# Reshaping a minibinder against a LAGLIDADG homing endonuclease

The surface covered by this binder ran along a helical stretch of a LAGLIDADG homing endonuclease from Enterobacteriaceae. Most of it was a greasy strip rich in leucine, ending in a basic patch of lysine and arginine. Each effect below reflects how a modelled interface was rated, so structures and outcomes alike were computed, not measured.

Target sequence: MDTDFWKDFFDCFLNSWLPGIVTFALGILYSSIVEKRKLRQKLKNDLLEIFIPVFNSGNKITFEIAENTYKKMNGTFNTYQRIYPGIFKREAEKRLSELLTEGFIIKGNINKKFFEPDDIEKLIKAL

Starting binder: QIHEIQRKRLKYRIKKKKEENGDGDDDDDKILDMLLSIYEFIVEKNPSFATVVYHLINFIIDAL

Predicted starting complex, target first:
């Protein structure tokens, strides 16, 4: 067989089969995008639930609330990072990693970065 | 030409979507670049299908 036969076969394939292949591939891509958005919404809801005791404490947050919030955040972050490493947007992953690395208690005091309402709100919006 | 209009609109929408993402999601930016490449390929190889692909790509951009 010569190269002109294979070129003609390839051109026919591109005209006849290409629409189905492209549509199927775009459908798979769309499904993947929708699934990722559902998982990100679940992550956002999980983190909001973790911060409910912080929001309810107002300015009187205790070491117990701070320690429980840190444990839950660290557990949630590590779980999602292992199972769904692409789920975090870059800004959200950076904020979570920095907060968890600094810790909740600095020199006997609660680290207010974990509990400042504006910083928590920015973290949740970054998700 | 209809395909030039569609190409310009896709480039604009992709640019705007990348600006909305900001520093956020490198995976979404890679998907956006791939979508434009897919449109360009279809215009070259099967131009009669290009408008259908244009609309499918816009649905995907809306989902991102």
């Amino acid at each position: 067989m010569d190269t002109d036969f294979w070129k003609d076969f390839f051109d026919c394939f591109l005209n006849s089969w290409l629409p189905g292949i492209v549509t199927f591939a775009l459908g798979i891509l769309y499904s993947s995008i929708v699934e990722k958005r559902k998982l990100r919404q679940k992550l956002k809801n999980d983190l909001l639930e973790i911060f409910i005791p912080v929001f309810n404490s107002g300015n009187k947050i205790t070491f117990e609330i701070a320690e429980n919030t840190y444990k839950k955040m660290n557990g949630t972050f590590n779980t999602y990072q292992r199972i769904y490493p692409g789920i975090f947007k870059r800004e959200a992953e950076k904020r979570l990693s920095e907060l968890l690395t600094e810790g909740f208690i600095i020199k006997g005091n609660i680290n207010k970065k974990f509990f400042e309402p504006d910083d928590i709100e920015k973290l949740i919006k970054a998700l | 030409q209809i395909h030039e209009i569609q190409r310009k609109r896709l480039k604009y929408r992709i640019k705007k979507k990348k600006e909305e993402n900001g520093d956020g999601d490198d995976d979404d930016d890679k998907i956006l670049d791939m979508l434009l490449s897919i449109y360009e390929f279809i215009v070259e190889k099967n131009p009669s299908f290009a408008t259908v692909v244009y609309h499918l790509i816009n649905f995907i951009i809306d989902a991102l």

The 64-residue binder laid its second and third helices along the strip and turned a run of aspartates toward the patch. A script made each variant from the parent, meaning the best design so far.

## The two helices along the strip

The first variant combined Asp26Gly, Ile31Lys and Met34Ser. Asp26 had paired with target Arg90, Ile31 had covered target Leu29 and Ile33, and Met34 had shared that leucine. It underperformed badly in silico, with no reliable placement on the target. Losing a salt bridge and nonpolar cover together probably contributed.

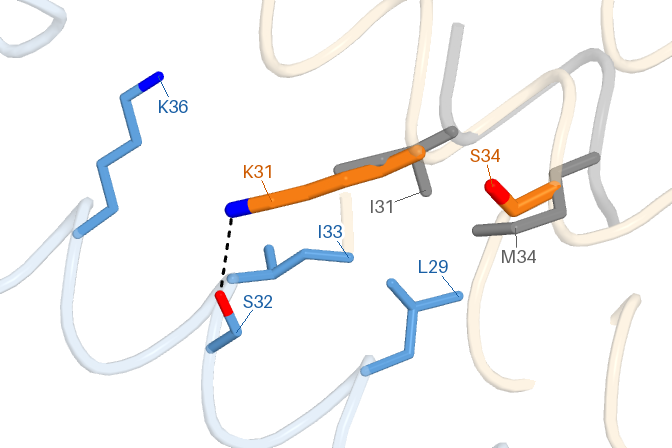
Ile31Lys and Met34Ser, with old side chains gray, new ones orange, and target residues including Leu29 and Ile33 blue. Each close-up shows one of several predicted models, with close polar atoms joined by dashes; the discussion ignores those that don't recur across predictions.

Asp25Ser, Asp28Asn and Ile42Lys came next. Asp25 had formed salt bridges with target Lys36 and Arg40, which Asp28 only grazed, while Ile42 had rested on target Leu18. The set was expected to hurt greatly. The binding mode became uncertain, perhaps because acids left the basic patch as a charge entered the strip.

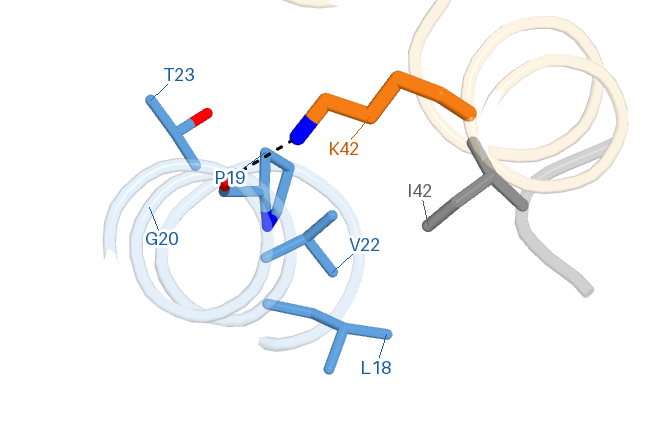
Ile42Lys beside target Leu18, Pro19 and Val22.

Another variant joined Asp23Trp, at the edge of target Arg90, to Leu56Asn, Ile60Ala and Ala63Tyr. Those three helix positions had together covered target Leu26, Leu29 and Tyr30. It fell far below the parent in silico and found no dependable pose, plausibly because the third helix lost much of its fitted nonpolar face.

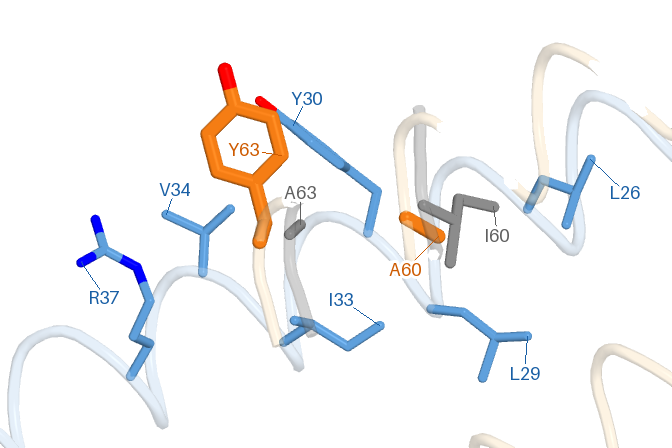
Ala63Tyr and Ile60Ala near target Leu26, Leu29 and Tyr30.

Asp27Glu, Phe59Val and Leu64Phe altered, respectively, a salt bridge to target Lys36, a faint contact with target Tyr30 and packing against target Ile33. This variant outperformed the starting design in silico and became the parent. Glu27 and Phe64 kept the old partners, Val59 settled against target Tyr30, and binder Asp28 gained a bridge to target Arg40. Preserving each site's chemistry while adjusting size may have improved the fit.

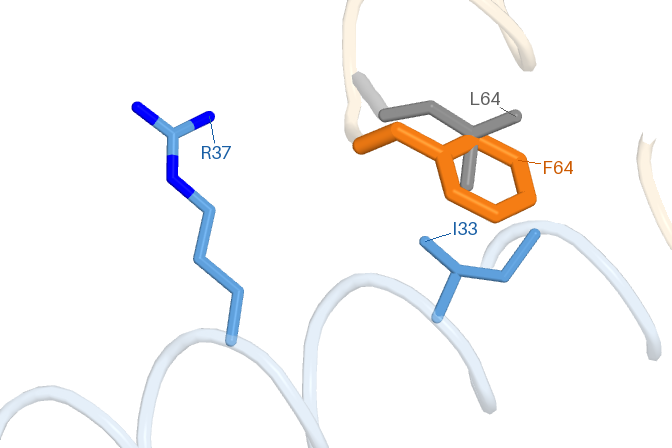
Leu64Phe beside target Ile33 and Arg37.

## The acidic run and the nonpolar face

Asp26Met and Glu27Asp changed the partners of target Arg90 and Lys36, while Ile42Ala and Leu56Ala trimmed side chains lying on target Leu18, Val22 and Leu26. Together they were expected to hurt. Met26 and Ala42 held no lasting contact, and Asp27 and Ala56 only skimmed their partners, suggesting losses spread along the interface.

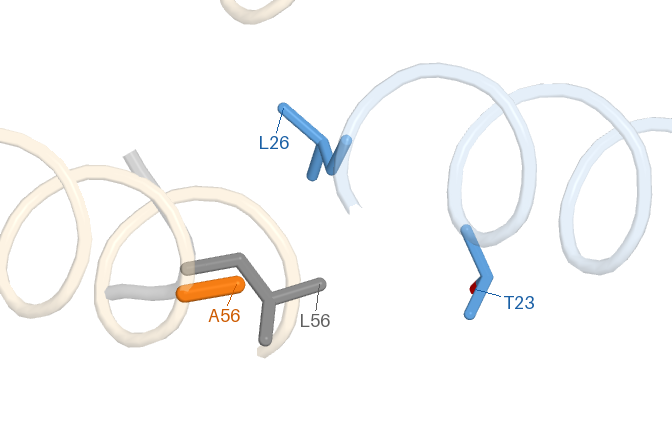
Leu56Ala near target Thr23 and Leu26.

Asp25Leu replaced the acid bridging target Lys36 and Arg40. With it came Leu35Phe, at the fringe of target Leu26 and Leu29, and Phe49Ile, where the ring had met target Pro19. The variant underperformed severely in silico and could not be placed with confidence. Leucine cannot pair with basic residues, which offered one possible cause.

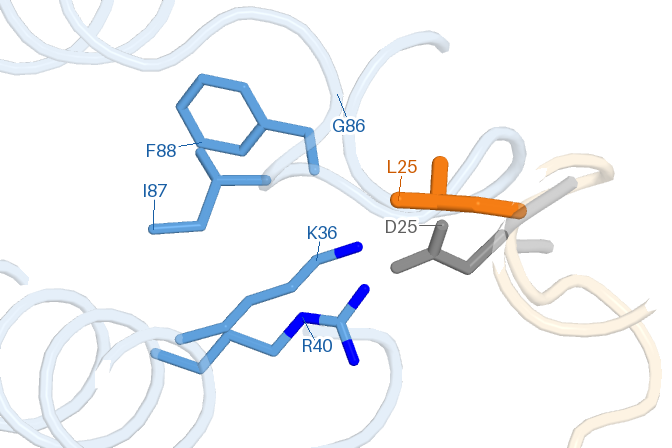
Asp25Leu beside target Lys36 and Arg40.

Glu27Asp, Ile42Thr and Ala63Gln altered contacts with target Lys36, with target Leu18 and Val22, and with target Tyr30, respectively. The computed result was about level, and the parent stayed. Asp27 and Thr42 made only faint contact, but Gln63 reached target Tyr30 and Val34, and its backbone hydrogen-bonded to target Arg37. Gains may have offset losses.

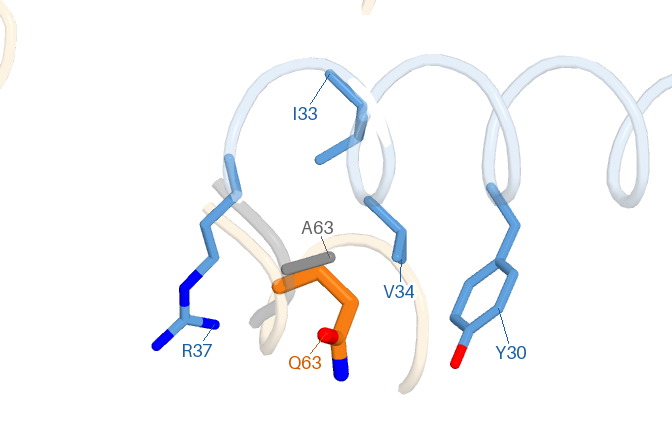
Ala63Gln among target Tyr30, Val34 and Arg37.

Asp26Asn and Glu27Trp replaced the acids facing target Arg90 and Lys36, alongside Lys45Pro, at a site with no steady partner, and Phe49Leu, over target Pro19. This combination was expected to hurt substantially, and no trustworthy pose emerged. Lost charges and a proline within a helix were both plausible causes.

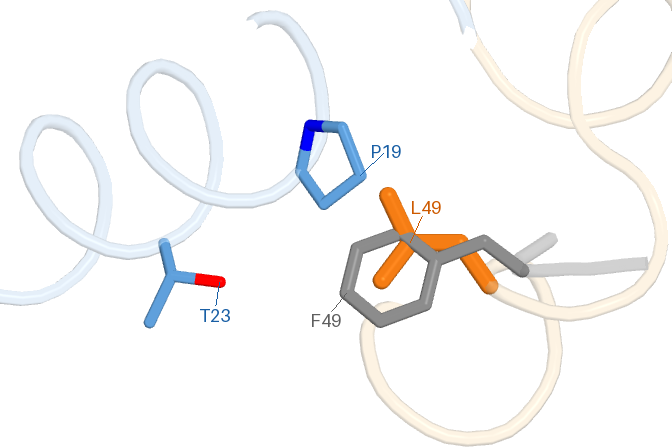
Phe49Leu near target Pro19 and Thr23.

## The two ends of the strip

Asn46Phe changed a loop residue that had brushed target Asn15, Leu18 and Pro19. It was joined by Leu56Gln and Phe64Leu, over target Leu26 and Ile33. The variant roughly matched the parent in silico and was not kept. Phe46 packed against all three neighbours, Gln56 added a hydrogen bond to the backbone of target Thr23, and Leu64 kept its partner. Binder Asp28 lost its salt bridges, however, possibly cancelling the gains.

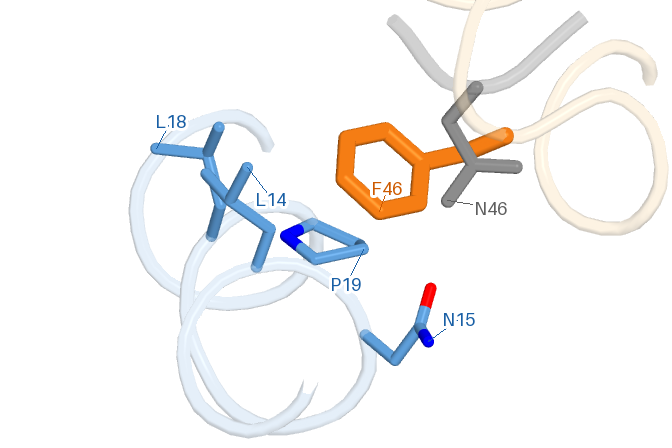
Asn46Phe beside target Asn15, Leu18 and Pro19.

Asp26Ile and Asp28Tyr replaced acids paired with target Arg90, Lys36 and Arg40. Ile42Val, over target Leu18 and Val22, and Phe64Tyr, over target Ile33, completed the variant. It underperformed in silico. Tyr64 gained a hydrogen bond to target Lys36, but both replaced acids' bridges vanished, as did that of binder Glu27. The new bond was apparently poor compensation.

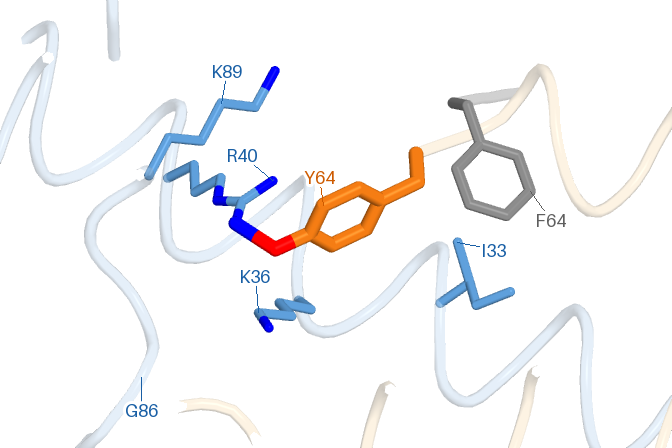
Phe64Tyr near target Ile33 and Lys36.

Lys8Glu and Lys45Val changed residues with no steady target contact in the parent, while Ile31Asn changed one resting on target Leu29. The trio was expected to help and was carried forward. Val45 met target Leu14, Asn31 made only light contact, and Glu8 made none. Elsewhere, binder Leu35 took up packing against target Leu29, and binder Glu27 hydrogen-bonded to target Tyr84. Leu35 may thus have covered for the lost isoleucine.

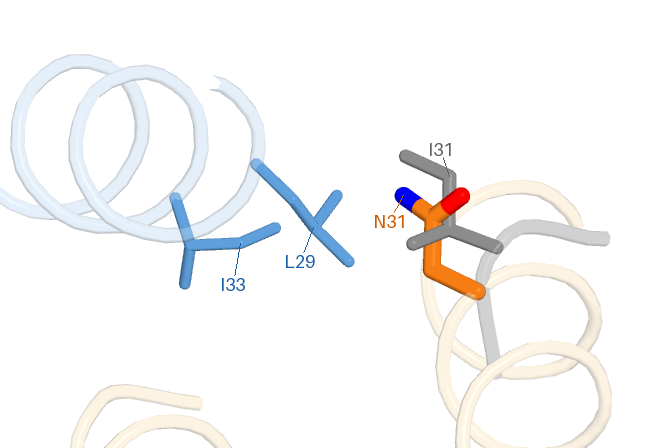
Ile31Asn beside target Leu29 and Ile33.

Val45Lys, Leu56Gln and Phe64Leu replaced side chains lying against target Leu14, Leu26 and Ile33, respectively. Little difference was predicted, so the parent remained. Lys45 merely grazed target Leu18, whereas Gln56 and Leu64 kept the old partners and Gln56 also hydrogen-bonded to target Thr23. That bond perhaps balanced the lost packing.

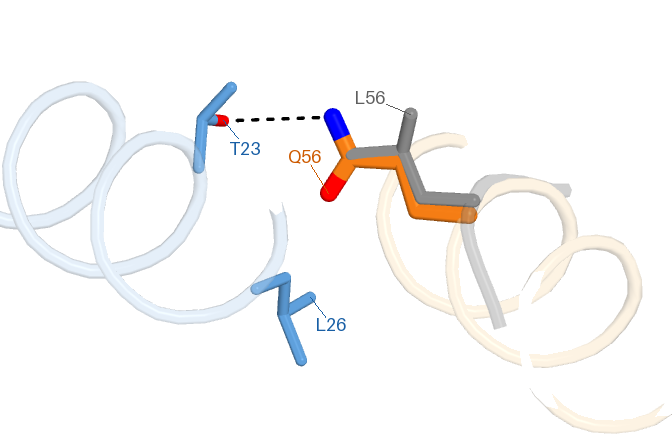
Leu56Gln beside target Thr23 and Leu26.

## The loops and the middle of the strip

Gly24Pro altered a loop residue whose backbone had hydrogen-bonded to that of target Arg90. Its companions were Asp28Glu, at the bridges to target Lys36 and Arg40, and Val45Pro, over target Leu14. In silico, the variant underperformed by a wide margin and had no convincing pose. Proline restricts the backbone and lacks an amide hydrogen, so it could have disturbed both loop and helix.

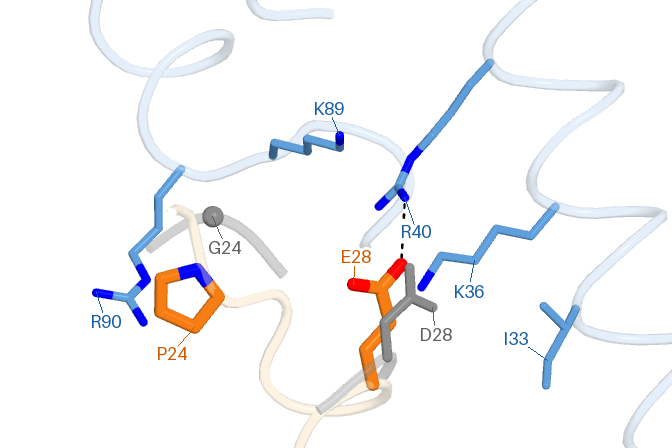
Asp28Glu and Gly24Pro near target Lys36, Arg40 and Arg90.

Asn46His, Leu56Phe and Phe64Glu followed. Asn46 had hydrogen-bonded to the backbone of target Leu14, and the other two had covered target Leu26 and Ile33. These substitutions were expected to hurt. All three kept their contacts, and His46 and Phe56 added more, although binder Glu27 lost its bond to target Tyr84. The contacts did not readily explain the decline.

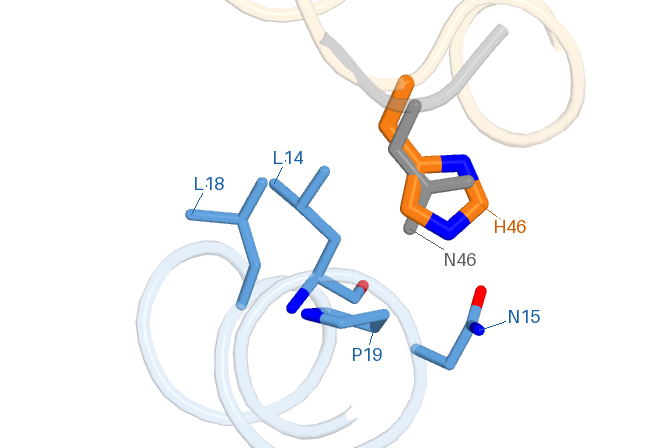
Asn46His among target Leu14, Leu18 and Pro19.

Arg9Glu and Lys30Phe, at sites without lasting target contacts, were combined with Val53Ala, at the margin of target Val22 and Leu26, and Leu56Gln, over target Leu26. The variant outperformed the parent in silico and replaced it. Gln56 hydrogen-bonded to target Thr23, while the other new residues held no steady contact. Binder Ile57 now covered target Leu26, and binder Asp28 paired with target Arg37. Since Leu56Gln had also appeared in two level variants, any benefit from it probably depended on its companions.

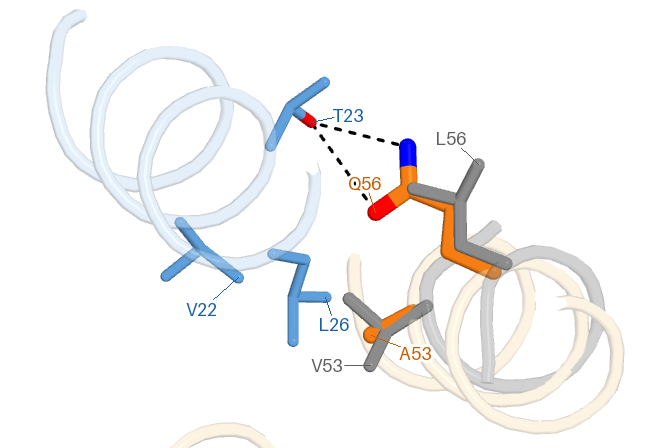
Leu56Gln and Val53Ala near target Val22, Thr23 and Leu26.

## The basic patch and the helical face

Gly24Gln, Asp25Gln and Glu27Ile changed residues that had engaged target Arg90, Lys36, Arg40 and Tyr84. The set was expected to hurt sharply. Gln25 hydrogen-bonded to the backbone of target Gly86 and Phe88, but Gln24 lost its hold and Ile27 scarcely reached target Lys36. Neutral hydrogen bonds seemed unable to replace charge pairing here.

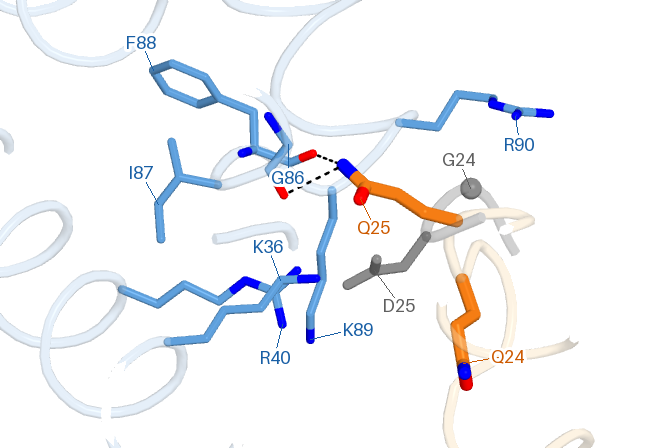
Asp25Gln and Gly24Gln near target Lys36, Arg40, Gly86 and Arg90.

Asn21Asp, Gln56Leu and Ala63Lys were tried together. The backbone of Asn21 had bonded to target Lys89, Gln56 had bonded to target Thr23, and Ala63 had rested on target Tyr30. The variant underperformed heavily in silico, leaving its position unresolved. Earlier parents had carried Leu56, so suspicion also fell on the other changes, including a lysine placed near the basic patch.

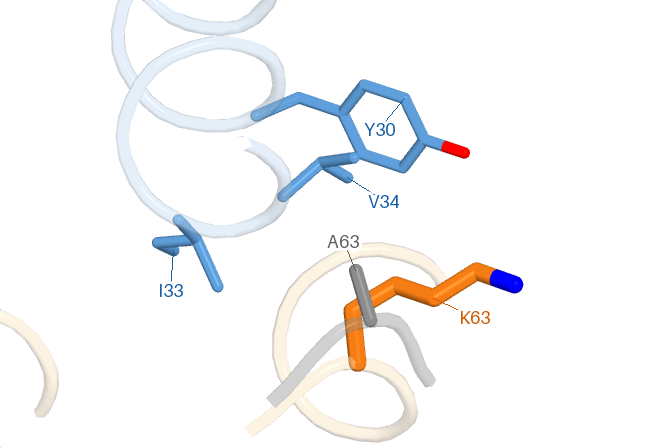
Ala63Lys beside target Tyr30, Ile33 and Val34.

Asp25Ala replaced the partner of target Lys36 and Arg40, Asn31Phe and Leu35Lys changed residues on target Leu29, and Ile42Glu changed one on target Val22. The combination was expected to do considerable harm. No credible complex formed in the prediction, plausibly because charge was removed from the patch and added to the strip.

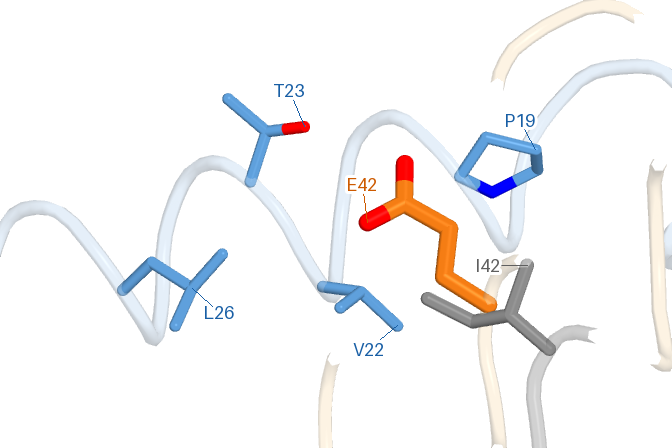
Ile42Glu near target Pro19, Val22 and Leu26.

Phe49Tyr altered the ring on target Pro19 and Val22, while Gln56Tyr, Ile57Val and Phe64Ile altered the partners of target Thr23, Leu26 and Ile33. The variant underperformed in silico. All four kept those neighbours, and the tyrosines added hydrogen bonds to target Thr23 and the backbone of target Gly27. Binder Asp28 lost its bridge to target Arg37, but the contacts gave no clear cause.

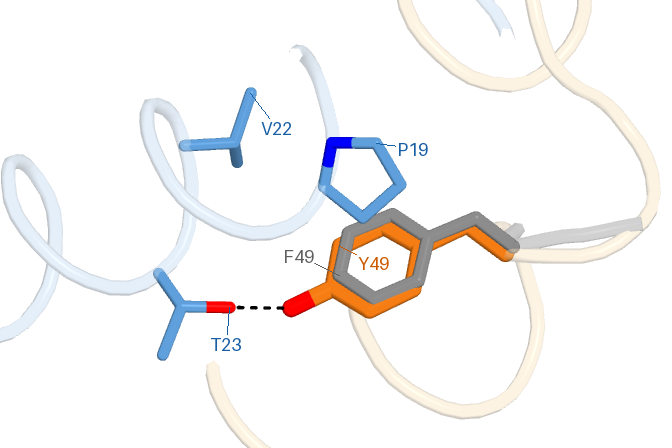
Phe49Tyr beside target Pro19, Val22 and Thr23.

## The whole interface

The best design carried Lys8Glu, Arg9Glu, Asp27Glu, Lys30Phe, Ile31Asn, Lys45Val, Val53Ala, Leu56Gln, Phe59Val and Leu64Phe. It far outperformed the starting binder in silico, with a moderately confident predicted interface.

Final binder: QIHEIQREELKYRIKKKKEENGDGDDEDDFNLDMLLSIYEFIVEVNPSFATVAYHQINVIIDAF

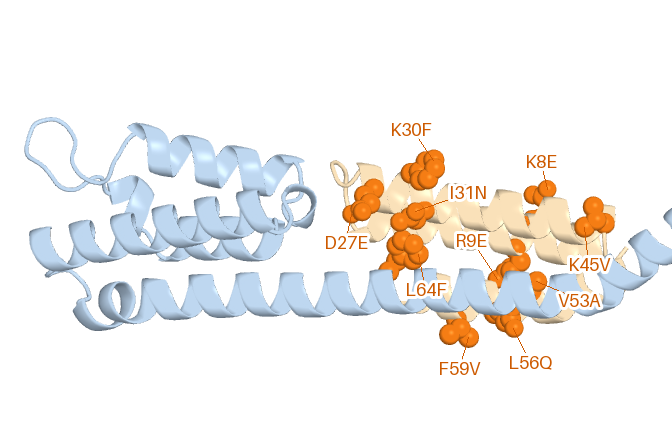
The final complex, with the target pale blue, the binder pale orange and side chains that differ from the start as orange spheres.

Because substitutions always came in groups, preferences at single positions remained inferences. At the basic patch, the predictions favored binder Gly24 followed by acids at positions 25 to 28, facing target Lys36, Arg37, Arg40 and Arg90. Every variant that replaced Gly24, Asp25 or Asp26 underperformed.

Along the strip, they favored nonpolar binder side chains: Phe41, Ile42 and Phe49 over target Leu18, Pro19 and Val22; Leu35, Ile57 and Ile60 over target Leu26 and Leu29; and Val59, Ala63 and Phe64 over target Tyr30 and Ile33. Neutral polar residues fitted in places, notably binder Asn31 and, opposite target Thr23, binder Gln56.

The predictions disfavored variants that stripped charge from the acidic run, put charge at binder positions 31, 35, 42 or 63, replaced Phe49, or introduced proline at positions 24 or 45. They favored extra contacts mainly when the salt bridges to the basic patch stayed intact.